# Designing a nanobody against a DinB superfamily protein

The target is a DinB superfamily protein from Nakamurella panacisegetis: MPDPDDKDWTWVLDRPCPECGFTTSAVDRHRIADRLLAATPRWRTALSAADAATRPAPTIWSIVEYGCHTRDVHTTFGRRGRLIQEQQDPVFANWNQDETALEKRYWEADPADVAREIEREAVSAAGVFSGLSDAQWARVGRRSNGSVFTMETLGLYYLHDIEHHLHDVER

Our starting nanobody, numbered sequentially along the chain, is: QVQLVETGGGLVQPGGSLRLSCTASGFTFPIDIATWYRQAPGKQRELVAVIFGEDGSTNYTDSVRGRFTISRDNTKNMVYLQMNSLKPEDTAVYYCNVGGRGSWGQGTQVTVSS

In silico complex, binder last:
């Protein structure tokens, strides 16, 4: 799978991403929802490319495969954010992104369908990160692998994933 | 930097209507995405409505669905929020945003008083 150097991206919470420039200290948490939504028309544009379904190399995902990943990130992190708001210190399963891509056959997806799915999932997830009080941002949850997030750090980690792959596909 | 000016707020009776407008300077239409948020006294800013791209897909928070309509006019560089059947809980400062990374403007006050 054509992922960056380290599958554990939690380090981005501590320092700027060297590839896309994402810097958590520059993000106003009250803008996370808006930025998640703003990425969506950029994905529609990227997915409209004539070669959206074509891998540039056998080990590098196509635009449509990254689009499917983006859709599933919205779904997963919307669910995690809801759990953090609904439960005290919930534990959520680690997500194997590579297995999901194989199970859902990302390479077979239709780019126009993926663009619509991203829009739907982004709105649902952005609502979860909207209207939160200071106390709600401070609520915690844990991945089964031991990683601990607040609602805020979960949102920042999630936002980085969404914006990072736009950097890759927009050239 | 993008400057956003929201207008159309005011004092209205429950059940009344208002139409909010958003005028932008410092950015290029057509608008790929536009949103309305609101902030009630003592509350955090919350998403109200969104309109996407050229196909005009919309979505709304549950408390306003069926009563509010977001729209845009790319030829006039305008975004609108039509608010019908207003309730006291709709009282808030309303903000628009275009493109997702602009500065928040001053907003426009909507007051629904019984």

Every structure and outcome here is a computed prediction, and none has been checked by experiment.

1. We begin with D32→Y/F52→L, which scores far below the starting nanobody, our parent sequence. In the parent, F52 of the CDR2 loop lies against the target's helical residues L37, T40, E119 and V123, while D32 of CDR1 only grazes target P41. The new design cannot be placed reliably on the target. Leucine may cover that patch less well than a flat ring, but either replacement could be responsible.

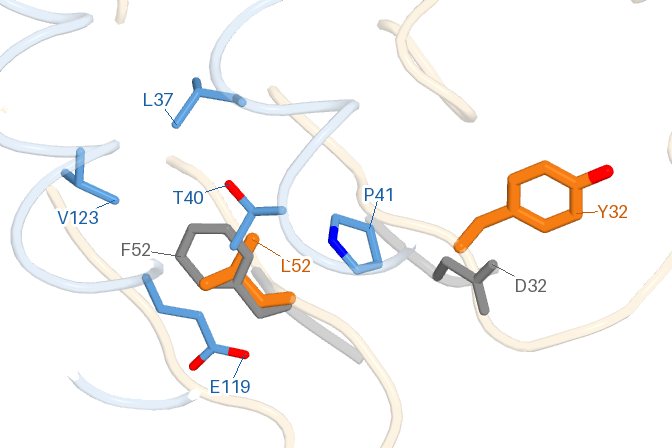
D32→Y/F52→L laid onto the parent's pose, with old side chains in gray, new ones in orange, and target L37, T40, P41, E119 and V123 in blue. Each close-up shows one of several predicted models, with close polar atoms joined by dashes; only those that persist from model to model count as bonds in the text.

2. Next is D32→Y/F52→R, and predicted binding is sharply reduced. Arginine brings a flexible, charged side chain to where the ring meets target L37 and V123, plausibly a poor match for nonpolar neighbors. No dependable pose emerges, and because tyrosine is again at binder position 32, we cannot separate the two effects.

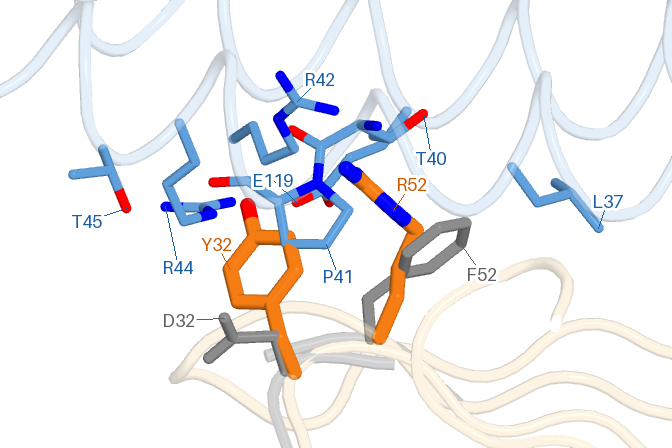
D32→Y/F52→R on the parent's pose, near target L37, T40, P41, R44 and E119.

3. T35→Y/F52→S gives a large predicted loss. The binder's T35, in CDR1, only brushes target D34 and L37. Tyrosine may be too bulky there, while serine at 52 gives up most of the ring's packing surface. Both are inferences from the parent, since the new arrangement is uncertain.

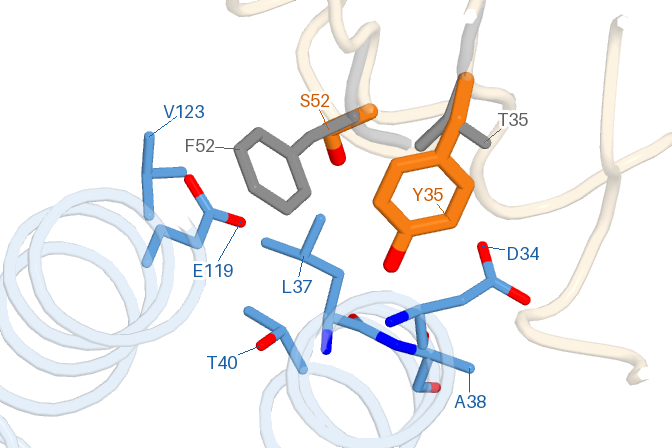
T35→Y/F52→S overlaid on the parent's pose, with target D34, L37, T40, E119 and V123.

4. With G100→H, predicted binding is improved. This CDR3 glycine hardly reaches target D34, whereas the histidine makes a backbone hydrogen bond to target R31. Elsewhere, the binder's Q44 gains contact with target H30, and its I33 loses contact with target A38. Replacing a flexible glycine may help the loop settle beside R31. This becomes the parent sequence.

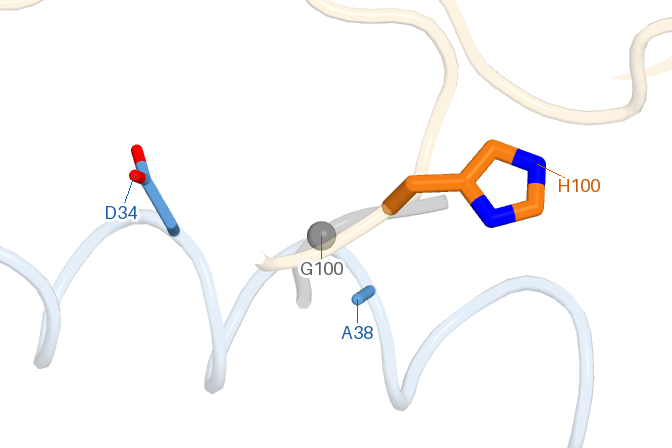
G100→H beside target D34 and A38.

5. F52→N/G102→D is predicted to bind much more weakly. In the current parent, F52 rests on target T40, E119 and V123, and G102 of CDR3 just reaches target R31. A small polar amide probably cannot reproduce the ring's packing, but without a trustworthy pose, the aspartate is equally suspect.

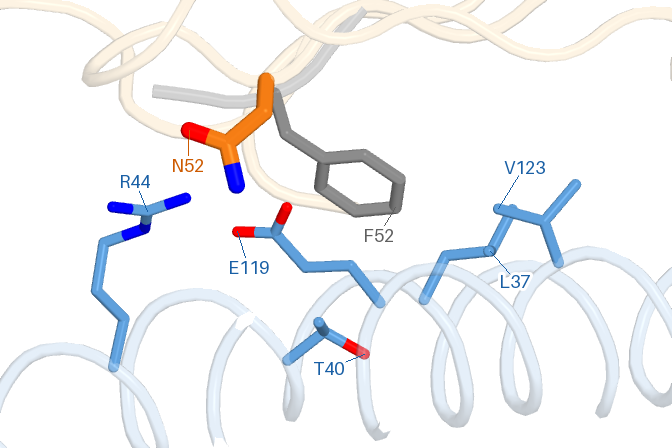
F52→N on the parent's pose, among target L37, T40, R44, E119 and V123.

6. Now take G102→D alone: it scores far below the parent sequence. We might expect an acid to pair with the nearby target R31, yet no convincing complex forms, and the parent's contacts do not explain why. This replacement is enough for a large loss in this background, so the previous result cannot be pinned on asparagine.

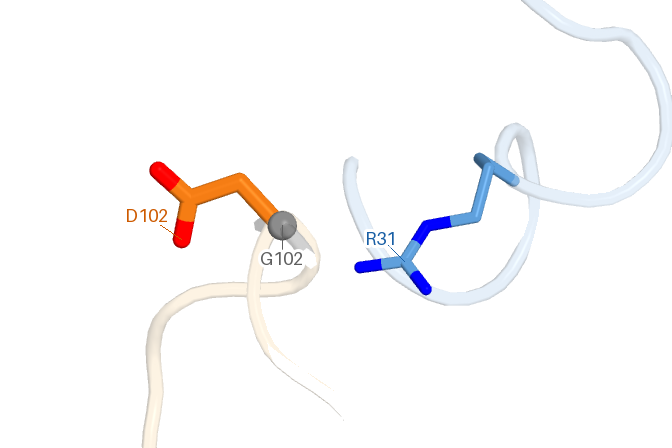
G102→D on the parent's pose, next to target R31.

7. For D55→Y/G102→K, the result is a large predicted loss. The binder's D55, in CDR2, forms a salt bridge with target R44, though it also sits near the like charge of target E119. Tyrosine removes that acid, and lysine puts a positive charge near target R31. Either could hurt, but the new contacts are too uncertain to read.

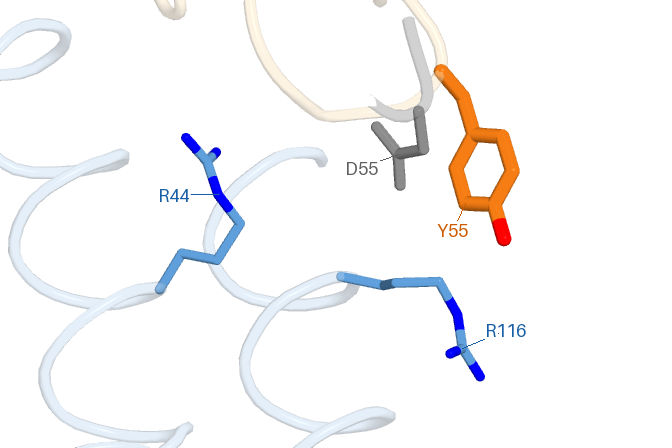
D55→Y with target R44 and R116.

8. I33→F/F52→R scores far below the parent sequence. I33, in CDR1, sits against target L37 and P41, and phenylalanine keeps that position nonpolar while enlarging it. Arginine again replaces the ring at 52, and again the binder finds no reliable position. That casts suspicion on arginine without clearing phenylalanine.

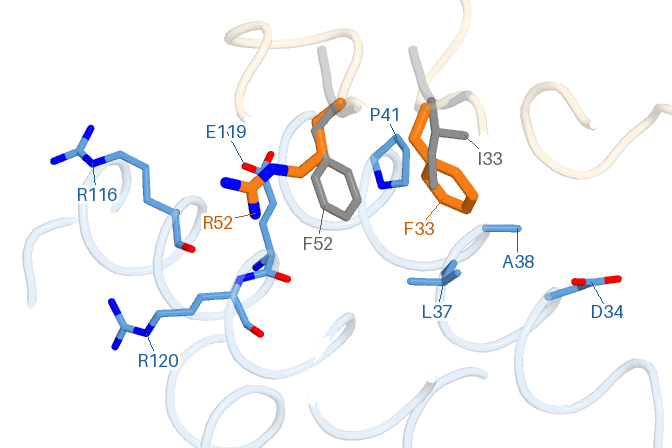
I33→F/F52→R laid onto the parent's pose, near target L37, A38, P41, R116, E119 and R120.

9. With D32→S/F52→Y, predicted binding is greatly reduced. In this parent, D32 leans on target P41, and serine shortens that side chain. Tyrosine adds just a hydroxyl to the ring facing target T40, E119 and V123. Perhaps even that is hard to accommodate, although two replacements and an unresolved pose leave the question open.

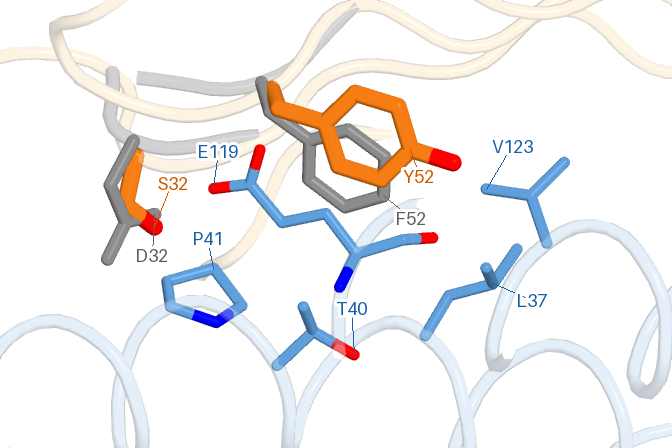
D32→S/F52→Y on the parent's pose, with target L37, T40, P41, E119 and V123.

10. N97→V/G102→V is predicted to bind far more weakly. Both CDR3 residues make only glancing contact in the parent, N97 with target R31 and D34, and G102 with R31. Valine offers those charged groups no polar partner, and its branching may restrict the loop. We have no dependable structure to check either idea.

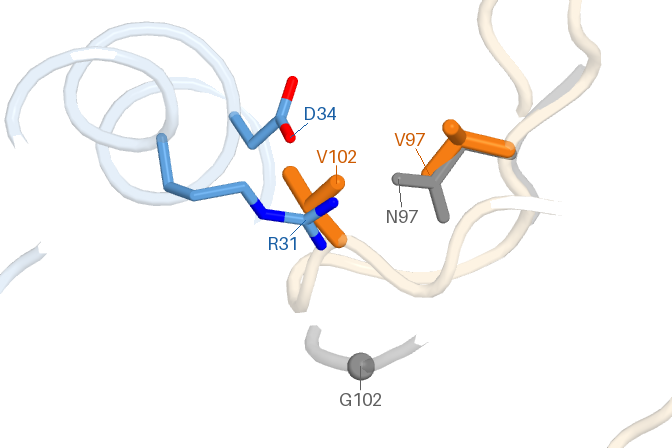
N97→V/G102→V overlaid on the parent's pose, beside target R31 and D34.

11. D32→S/D55→A brings a large predicted loss, and here we can compare contacts directly. The binder's S32 only skims target P41, where aspartate rests against it. Its A55 hardly meets target R44, so the salt bridge is gone. Relief from the like charge of target E119 apparently does not compensate, though we cannot say which replacement costs more.

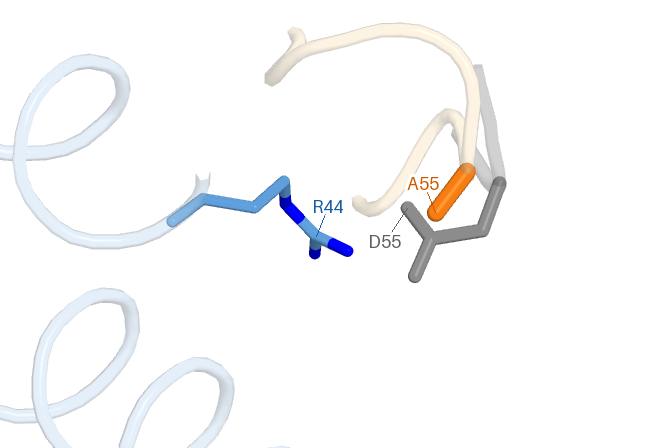
D55→A beside target R44.

12. Next comes D32→M/T35→L, which scores far below the parent sequence. These CDR1 positions face target P41 and L37 respectively, so nonpolar side chains look reasonable on paper. Yet the binder has no well-defined placement. The larger groups may crowd the loop, but the contacts do not establish a cause.

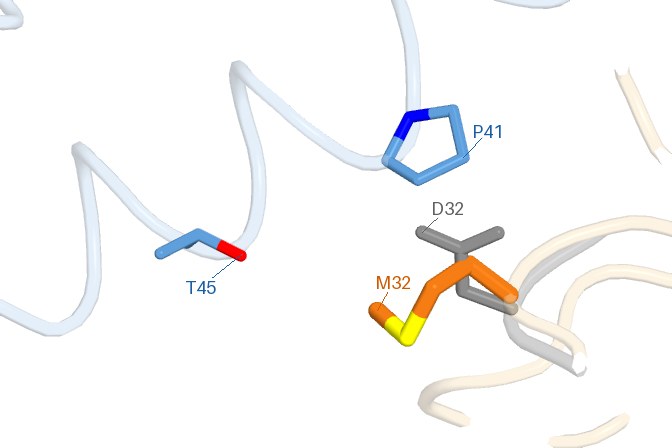
D32→M on the parent's pose, near target P41 and T45.

13. For D55→Q/G102→D, predicted binding is strongly reduced. Glutamine can form hydrogen bonds but lacks the charge for a salt bridge with target R44. The pose is unreliable, and since aspartate at binder position 102 already causes a large loss in this parent, we learn little about glutamine itself.

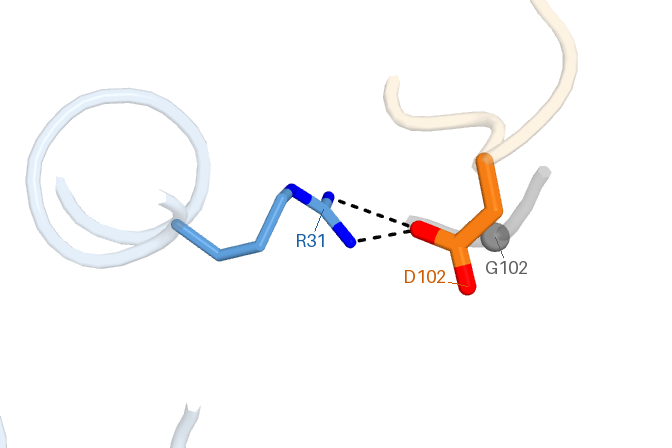
G102→D with target R31.

14. I33→Y/G102→D is predicted to bind much more tightly. The binder's Y33 keeps isoleucine's contacts with target L37 and P41 and adds A38, while D102 forms a salt bridge with target R31. Binder L47 also gains target A126, and F52 gains target P41. Meanwhile, binder D55 loses both its bridge to R44 and its closeness to E119, and binder W104 leaves R31. Only Y33 distinguishes this from design 6, so its broader ring may seat the binder in a way that lets the aspartate pair. We carry both replacements forward in the new parent sequence.

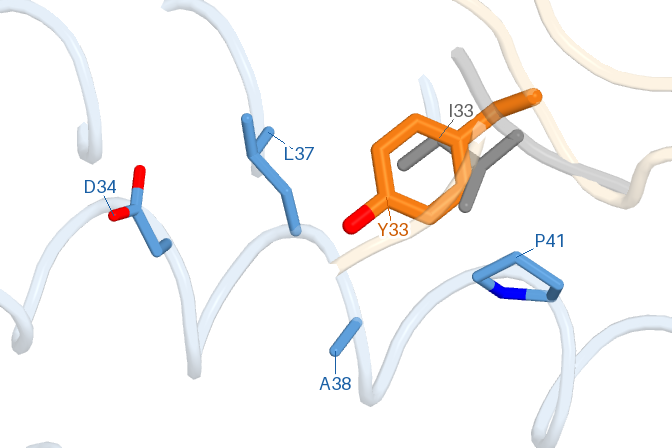
I33→Y with target D34, L37, A38 and P41.

15. T35→K/F52→L gives a large predicted loss. The parent's F52 now spans target T40, P41, E119 and V123, and T35 lightly touches target L37. Leucine may leave part of that surface uncovered, and lysine may bury a charge beside L37. With no credible pose, both remain guesses.

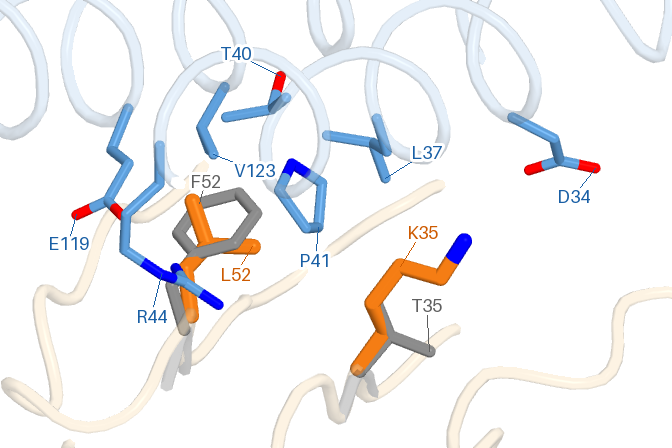
T35→K/F52→L on the parent's pose, among target D34, L37, T40, P41, E119 and V123.

16. With D32→E/Y33→R, the design scores far below the parent sequence. Glutamate lengthens the side chain on target P41, and arginine replaces the ring lying across target L37, A38 and P41. The new complex is poorly defined. A charge probably suits that nonpolar patch badly, though glutamate may contribute too.

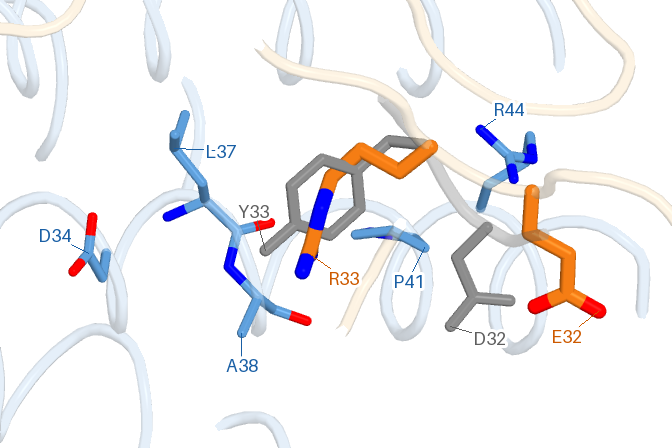
D32→E/Y33→R laid onto the parent's pose, with target D34, L37, A38, P41 and R44.

17. F29→S/T58→A yields a predicted gain. Neither position 29 in CDR1 nor 58 in CDR2 touches the target consistently, before or after. The differences appear elsewhere: binder D55 regains its salt bridge with target R44, and binder N59 and T61 come to rest on target E119 and G127, respectively. The effect is presumably indirect, perhaps through loop shape, and we cannot credit either replacement alone. Both join the parent sequence.

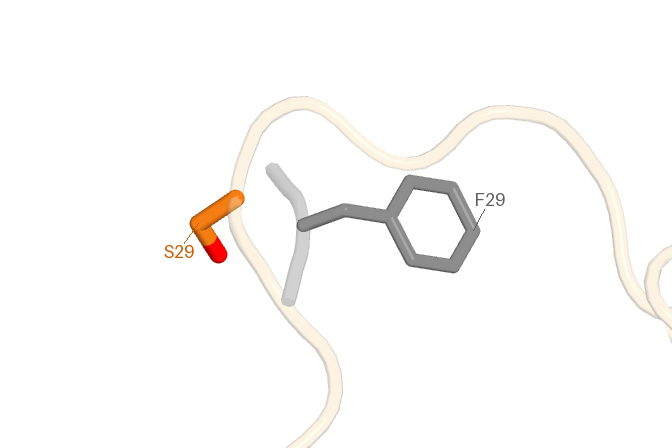
F29→S, with no target residue close enough to be drawn.

18. For V50→I/F52→K, predicted binding is sharply reduced. V50, in CDR2, fits against target L37 and V123, beside the patch that F52 covers. Isoleucine adds bulk there, while lysine trades the ring for a charged chain. The nearby target E119 might seem a partner for lysine, but no reliable pose results. Lost ring packing is a plausible cause, as is crowding at 50.

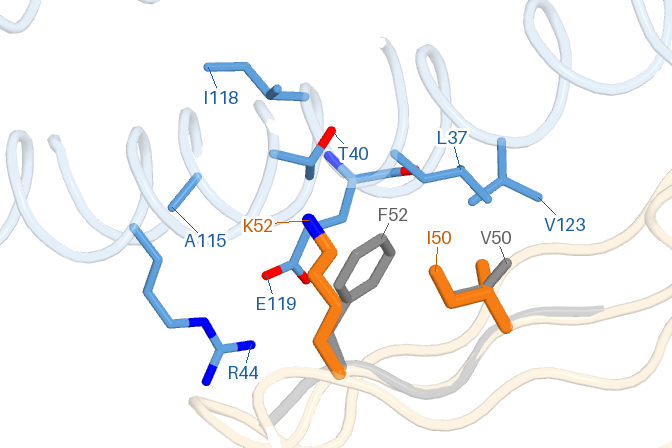
V50→I/F52→K on the parent's pose, near target L37, T40, R44, E119 and V123.

The best overall is design 17, which carries F29→S/I33→Y/T58→A/G100→H/G102→D. It scores far above the starting nanobody, and its interface is predicted with confidence.

Its sequence is: QVQLVETGGGLVQPGGSLRLSCTASGFTSPIDYATWYRQAPGKQRELVAVIFGEDGSANYTDSVRGRFTISRDNTKNMVYLQMNSLKPEDTAVYYCNVGHRDSWGQGTQVTVSS

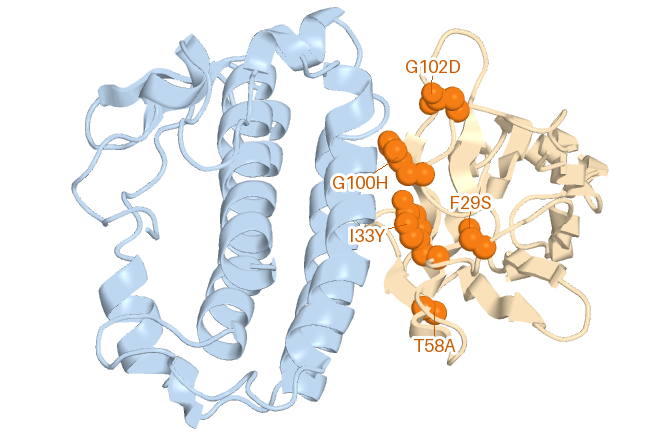
The whole final complex, with the target in pale blue, the binder in pale orange, and the side chains that differ from the start as orange spheres.

So what does this target want from a binder? The predictions favor aromatic and nonpolar side chains across its helices. The binder's Y33 covers target L37, A38 and P41, its F52 covers T40, P41, E119 and V123, and its V50 and framework L47 add packing on L37.

Around that center, they favor complementary charges and hydrogen bonds. Target R31 takes a hydrogen bond from binder H100 and a salt bridge from D102, although that aspartate appears in a gain only alongside Y33. The binder's acids D55 and D62 pair with target R44 and R82, respectively, though design 14 improves without the R44 bridge. Binder Y37, S57 and N59 hydrogen-bond to target D34, E119 and the backbone of R120. Those three positions, like 47 and 62, are never varied, so their importance rests on the modelled structure alone.

The predictions disfavor every design that replaces F52, even with tyrosine, and every design that replaces D32, T35 or D55, always with the caveat of a second replacement. They also argue against arginine at 33, and against lysine or valine at 102, in the combinations tried. What they favor is keeping both rings on the nonpolar patch, offering acids to the surrounding arginines, and judging each charge together with the packing that positions it.